Mutating a minibinder against a leucine-responsive regulatory protein

The target was a leucine-responsive regulatory protein from Alphaproteobacteria, possibly just one domain of it, and the binder was a 63-residue miniprotein.

Target sequence: MKLDSLDLKILCALQTDGRITKLKLAEAVNLSPSACFERMRRLEQQGLITGYHADVDLRKLMRASFIFVEVTLKTHRRVDFERFEQHINAVPEVLECYAIGGGVDYILKMVATDIAHYQEEIDALLEADIGIDRYFTYIVTKPVKRSLEYPVRDLLARE

Starting binder: MKIVYEVKEVKTKRRTLVRVFAAPEGKSADEDGVFQIADLPVKEGQTVEEVAEIAIKELKERQ

Co-folded model of the target and the binder:
Amino acid sequence: MKLDSLDLKILCALQTDGRITKLKLAEAVNLSPSACFERMRRLEQQGLITGYHADVDLRKLMRASFIFVEVTLKTHRRVDFERFEQHINAVPEVLECYAIGGGVDYILKMVATDIAHYQEEIDALLEADIGIDRYFTYIVTKPVKRSLEYPVRDLLARE
Amino acid sequence: MKIVYEVKEVKTKRRTLVRVFAAPEGKSADEDGVFQIADLPVKEGQTVEEVAEIAIKELKERQ
Repeated sequence: MKLDSLDLKILCALQTDGRITKLKLAEAVNLSPSACFERMRRLEQQGLITGYHADVDLRKLMRASFIFVEVTLKTHRRVDFERFEQHINAVPEVLECYAIGGGVDYILKMVATDIAHYQEEIDALLEADIGIDRYFTYIVTKPVKRSLEYPVRDLLARE
Repeated sequence: MKIVYEVKEVKTKRRTLVRVFAAPEGKSADEDGVFQIADLPVKEGQTVEEVAEIAIKELKERQ
């Protein structure tokens, strides 16, 4: 997929403010509103922009902990991975799950109101018979940085 | 910071695990100090104590 400089400006602006008005976005990238809208629509239709979401500060609403979990499965057949992944996709407290290389099969990001809540969730996963051998859990003590913005121009400039 | 390790035996319908909590000195497993947990299965031929030593060693190596 090839993007020109105006497409990149639109993409970057939307990453910063997904509720930017069509008028303000067009002004920011020096396009007419109709031309800007057509470029936005194309980026969406091509699947580069997958959606728009509120970024919620959960800790202003409630006490919450974010937790990273390294998971190793007992066996490593295709059906073992499929069984685990199918279950994990249905667990609301699991926000992210990544298959990774090395001596660990998955990294999860989870959310819980406290350590007791997290222990209930992990115990439920252990009881679900989804092939888990062992866990290693890292509780976030300080969220230092979380960016929703990819540095697209910088990444594209590398050769 | 001095880290203390608390060990619990966890029994499920299917197996026994050792759960080890890492926290700063002066905290317990149920307090706001916990920052790492290891859950390791107790396999045939192992004791809970042997698995706890393994889990603590692995947590220390991850420090």

The binder's third strand lay along a target strand, with F35, I37 and D39 making backbone hydrogen bonds to target I139, T137 and Y135. On one side, the binder's second strand and a loop met the helical stretch around target Q119 to E127. On the other, its helix reached target E70, R134, F136 and Y138.

All structures and binding effects here were computed, not measured. Every mutation was in the binder, and each mutant was built from and compared with the current lead, initially the starting design.

1. R19→H. R19, on the second strand, formed a salt bridge with target D123. Computed binding went down sharply, and the mutant could not be placed reliably on the target. Histidine is shorter than arginine and mostly neutral, so it probably could not maintain the ion pair.

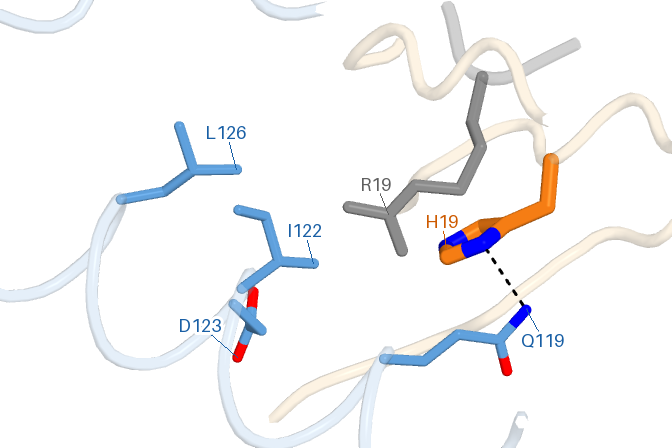
R19→H near target Q119, D123 and L126, with the old side chain gray, the new one orange and target residues blue. Throughout, dashed lines are the polar contacts of just the one model drawn; the text goes by what most predictions agree on, which may be fewer bonds.

2. A38→G. The methyl group of A38, in the middle of the third strand, rested on target F136. Computed binding fell, leaving the pose uncertain. Glycine removes that nonpolar contact and makes a strand more flexible, and either could have weakened the pairing.

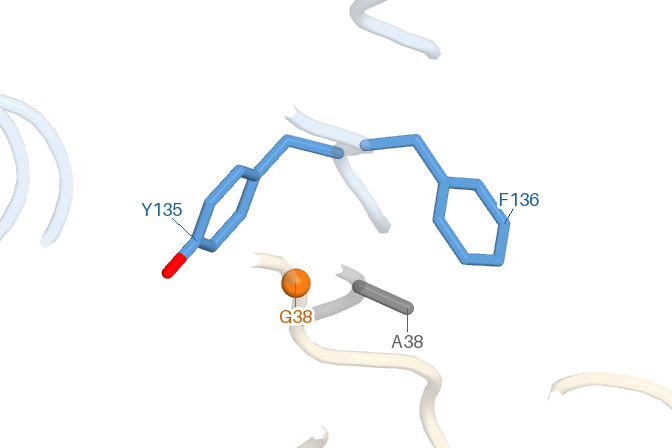
A38→G beside target Y135 and F136.

3. F21→T + I37→E + L40→Y. F21, on the second strand, touched target Q119. On the third, I37 packed against target Y118 and T137, and L40 against target F136. Computed binding went down, with no dependable pose. A charge in place of I37's hydrocarbon may have been costly, but the three effects could not be separated.

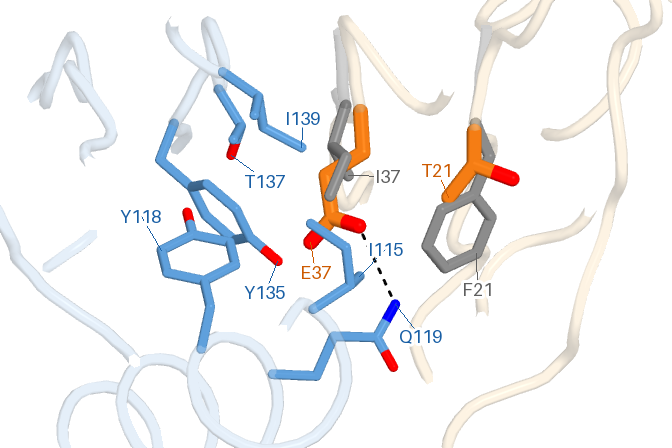
I37→E and F21→T with target Y118, Q119, Y135 and T137.

4. K43→F. This loop lysine only grazed target D133. The swap lowered computed binding and left the binder's placement unclear. So faint a contact explained little, though replacing a positive charge with a hydrophobic ring may have been unfavorable near an aspartate.

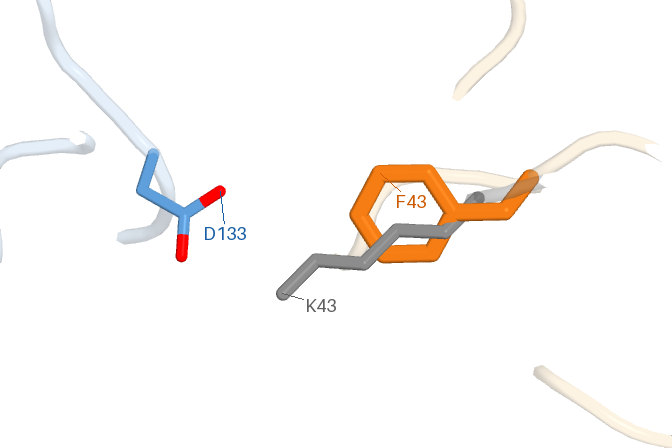
K43→F near target D133.

5. R15→M + I37→M + D39→E. R15, in a loop, hydrogen-bonded to the backbone of target I132 and D133, while lying near the like charge of target K74. I37 and D39 belonged to the strand pairing. Down went computed binding, and no convincing complex emerged. Methionine would relieve the repulsion at 15 but give up arginine's hydrogen bonds, and either strand mutation could also have contributed.

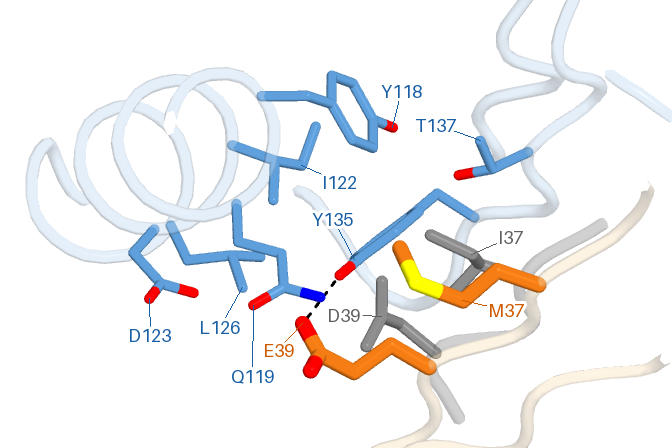
I37→M and D39→E with target Y118, Q119, Y135 and T137.

6. I37→N. This time only the isoleucine against target Y118 and T137 was changed. Computed binding declined, and the docking was unreliable. Asparagine is polar and less inclined to form strands, so it probably served both the packing and the backbone pairing less well.

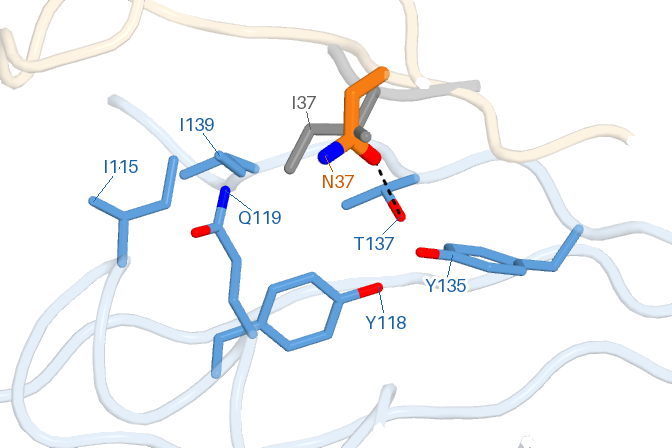
I37→N among target I115, Y118, Y135 and T137.

7. L40→W. L40 sat toward the end of the third strand, against target F136. With tryptophan there, computed binding went down and the model settled on no clear arrangement. The large, rigid ring system may not have fitted where leucine did.

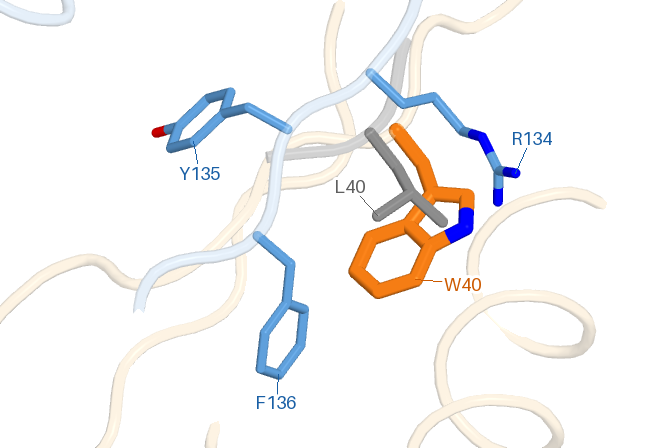
L40→W beside target R134, Y135 and F136.

8. E58→D. From the binder's helix, E58 formed a salt bridge with target R134 and leaned on target F136. Computed binding dropped, and the pose became doubtful. The charge was unchanged, which suggested that glutamate's extra reach, or its greater preference for helices, mattered.

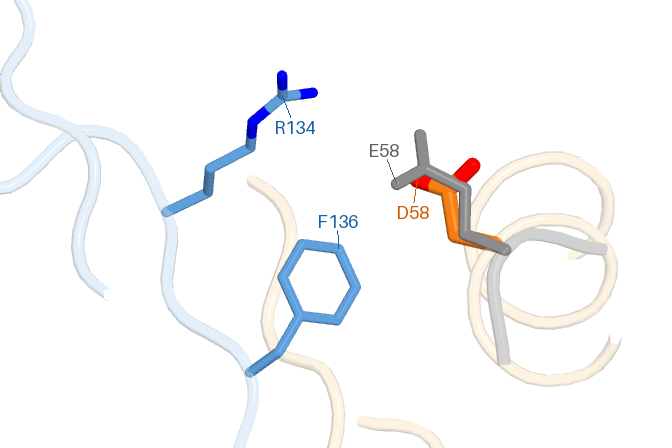
E58→D with target R134 and F136.

9. R19→Q. The arginine paired with target D123 was changed again. The result was a large fall in computed binding, with no trustworthy pose. Glutamine can form hydrogen bonds but has no charge. Together with the histidine mutant, this pointed to a need for a long, positive side chain.

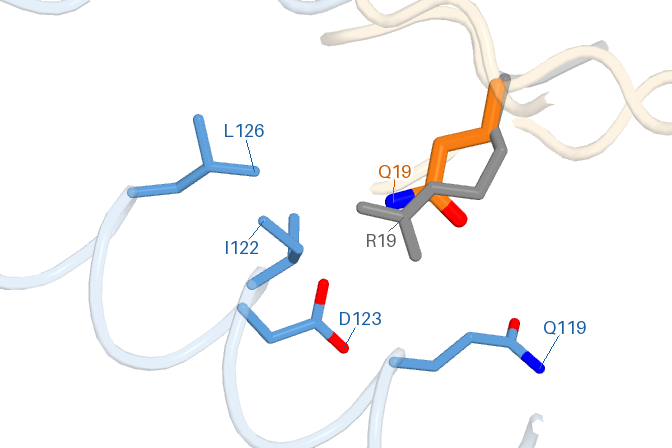
R19→Q, laid onto the earlier design's pose, with target Q119, I122, D123 and L126.

10. L40→Y. The leucine on target F136 was replaced, now with no accompanying mutations. Computed binding went down, and the binder's position was unresolved. As with tryptophan, an aromatic ring seemed a poor match for this spot. This mutation may also have accounted for some of the loss in mutant 3.

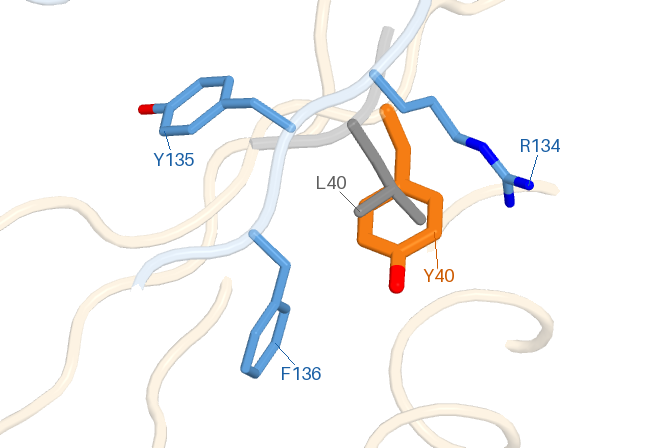
L40→Y beside target R134, Y135 and F136.

11. Q36→M. Q36, on the third strand, lay against target Y138. Computed binding went up by a wide margin, and this mutant became the current lead. M36 packed on the same ring, where its flexible, nonpolar side chain was probably a better partner than an amide. Elsewhere, binder K8 gained a hydrogen bond to target Q119, and binder R19 gained hydrogen bonds to target Q119 and Y135, suggesting that the whole interface had settled more closely.

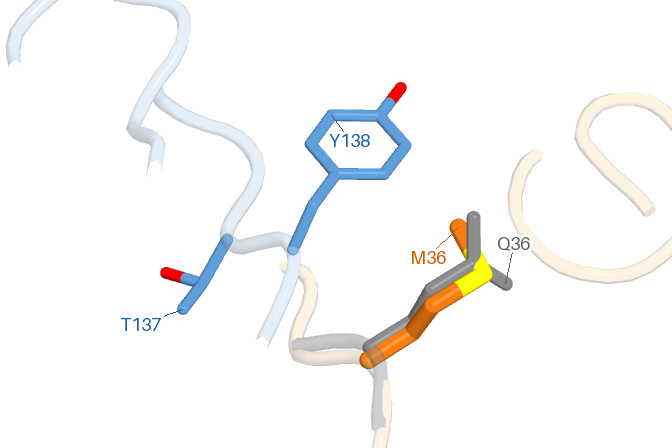
Q36→M with target T137 and Y138.

12. M36→V + D39→N + R62→M. M36 packed on target Y138, and D39 both hydrogen-bonded to and packed on target Y135. R62, on the helix, made a salt bridge with target E70, hydrogen-bonded to target Y138 and touched target F136, despite the nearby positive charge of target R134. Computed binding fell steeply, without a credible pose. Valine's shorter reach and the loss of arginine's polar contacts were both plausible causes, but neither was isolated.

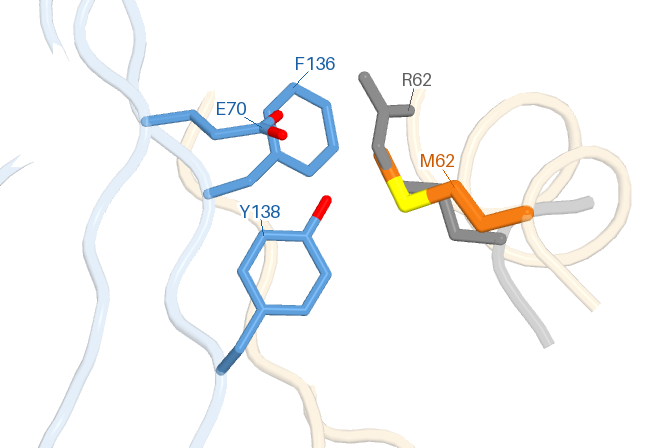
R62→M with target E70, F136 and Y138.

13. E31→L + P41→R + E58→K. E31, in a loop, had no steady target contact. P41 packed on target D133 and R134, and E58 was paired with that same arginine. Computed binding went far down, and no pose could be trusted. The mutations put two positive charges near target R134 and removed its acidic partner, so repulsion was a reasonable suspect.

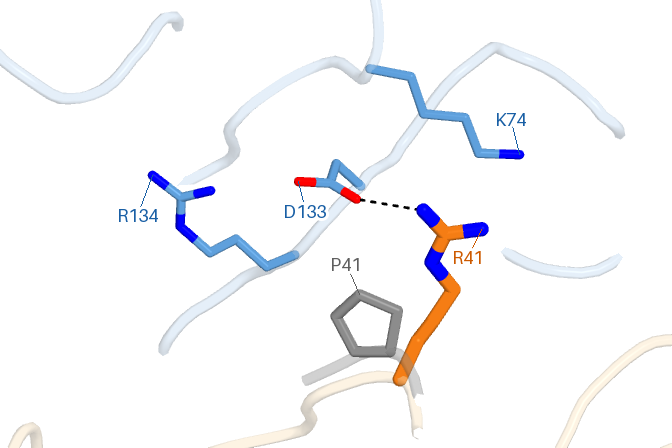
P41→R with target K74, D133 and R134.

14. V34→Y. Just ahead of the third strand, V34 nestled against target I115 and I139. Computed binding decreased. Y34 only brushed target I139, binder K8 lost its hydrogen bond to target Q119, and binder I37 came off target Y118. The ring was probably too large for valine's niche and disturbed the neighboring contacts.

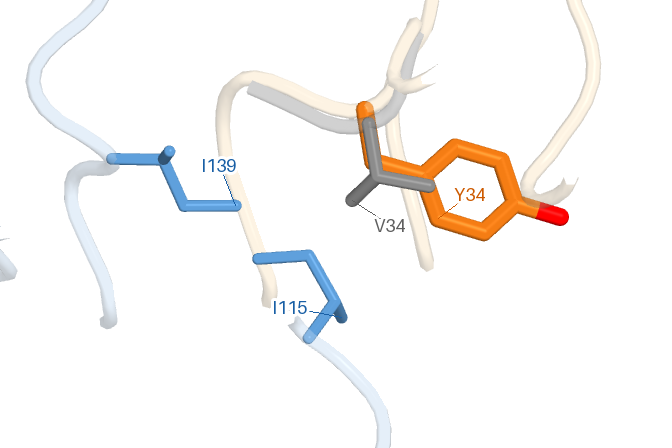
V34→Y with target I115 and I139.

15. F35→L + I37→L + E58→K. F35 and I37 paired through their backbones with target I139 and T137, and E58 supplied the salt bridge to target R134. A large drop in computed binding followed, along with an indeterminate pose. The charge reversal shared with mutant 13 was again a likely contributor, although the two leucines could not be cleared.

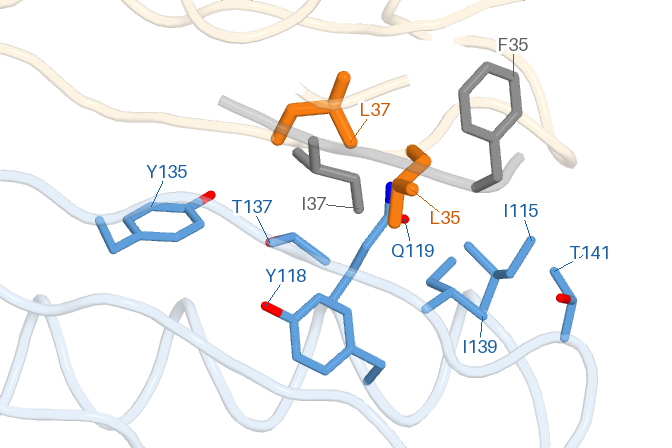
I37→L and F35→L with target Y118, T137, I139 and T141.

16. D32→N + F35→Y + R62→L. D32, in a loop, formed a salt bridge with target R63. F35 paired with target I139, and R62 reached target E70, F136 and Y138. Computed binding went down. N32 still hydrogen-bonded to target R63, Y35 kept the backbone pairing, and L62 touched only target F136. The lost salt bridges and the lost hydrogen bond to target Y138 offered a likely explanation.

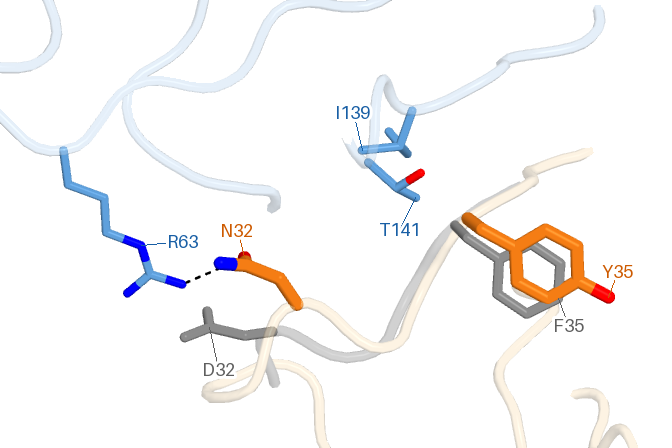
F35→Y and D32→N with target R63, I139 and T141.

17. F35→Y. On its own, this added a hydroxyl to the residue whose backbone paired with target I139. Computed binding rose, making this the current lead, with M36 retained. The pairing stayed the same and binder R15 stopped packing on target D133, so the contacts did not explain the gain. The result did imply that the loss in mutant 16 came from D32→N, R62→L or both.

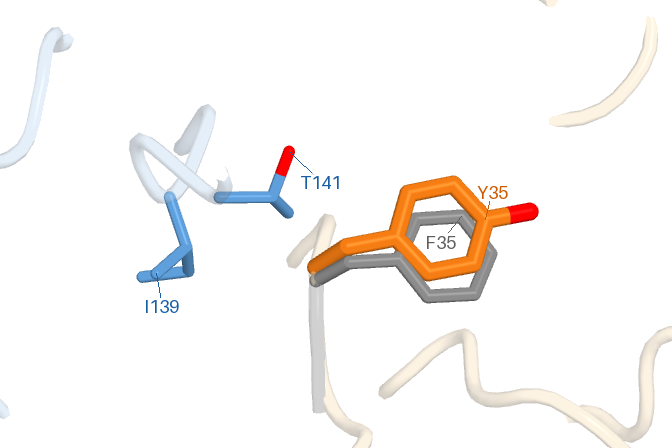
F35→Y with target I139 and T141.

18. L17→Y + F21→L + D39→N. On the second strand, L17 packed on target L126 and F21 on target Q119, while D39 on the third held target Y135. Computed binding went up, and all three mutations were kept. Y17 stayed on target L126 and added a hydrogen bond to the backbone of target I132, as binder R15 lost its own bond there. L21 scarcely reached target Q119. N39 kept its backbone pairing and packing with target Y135 but dropped the side-chain hydrogen bond. Tyrosine's combination of packing and hydrogen bonding may have helped, though no single mutation could be credited.

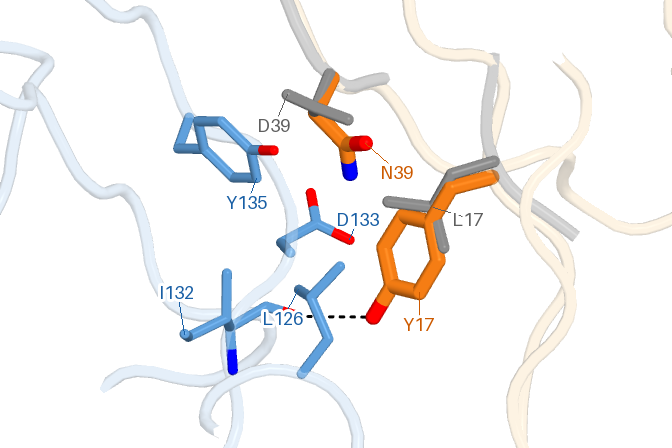
D39→N and L17→Y with target L126, I132, D133 and Y135.

Mutant 18 was the best design overall. It carried L17→Y + F21→L + F35→Y + Q36→M + D39→N, with a confidently modelled interface and computed binding far above that of the start.

Final binder: MKIVYEVKEVKTKRRTYVRVLAAPEGKSADEDGVYMIANLPVKEGQTVEEVAEIAIKELKERQ

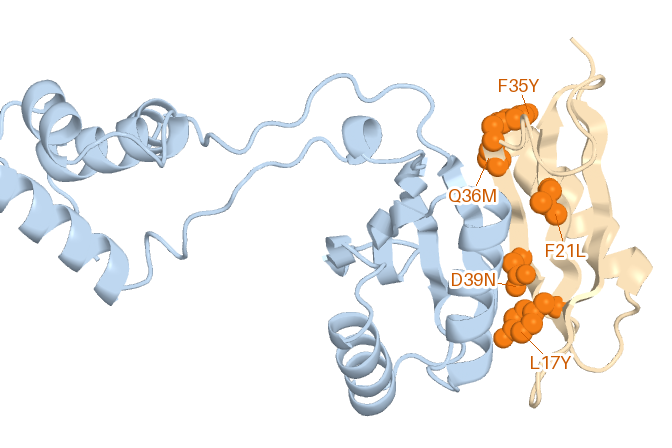
The final complex, with the target pale blue, the binder pale orange and the side chains that differ from the start as orange spheres.

For this target, the predictions favored a binder strand paired with target Y135, T137 and I139 and lined with mostly nonpolar side chains of the appropriate size. Methionine at binder 36, against target Y138, gave the largest gain. Valine at 34 suited target I115, isoleucine at 37 suited target Y118, and alanine at 38 and leucine at 40 suited target F136. Tyrosine was preferred to phenylalanine at 35 for reasons that remained unclear. Tyrosine at 17, leucine at 21 and asparagine at 39 were supported only as a set.

Around that strand, the predictions favored long side chains with complementary charges: arginine at binder 19 for target D123, and glutamate at 58 for target R134. Arginine at 62, facing target E70 and Y138, also looked worth keeping, although it was never changed alone.

The predictions disfavored bulky aromatics at binder 34 and 40, phenylalanine at 43, glycine at 38, a polar residue at 37, a shorter neutral residue at 19 and a shorter acid at 58. Added positive charge near target R134 also looked unfavorable, on the weaker evidence of combined mutations.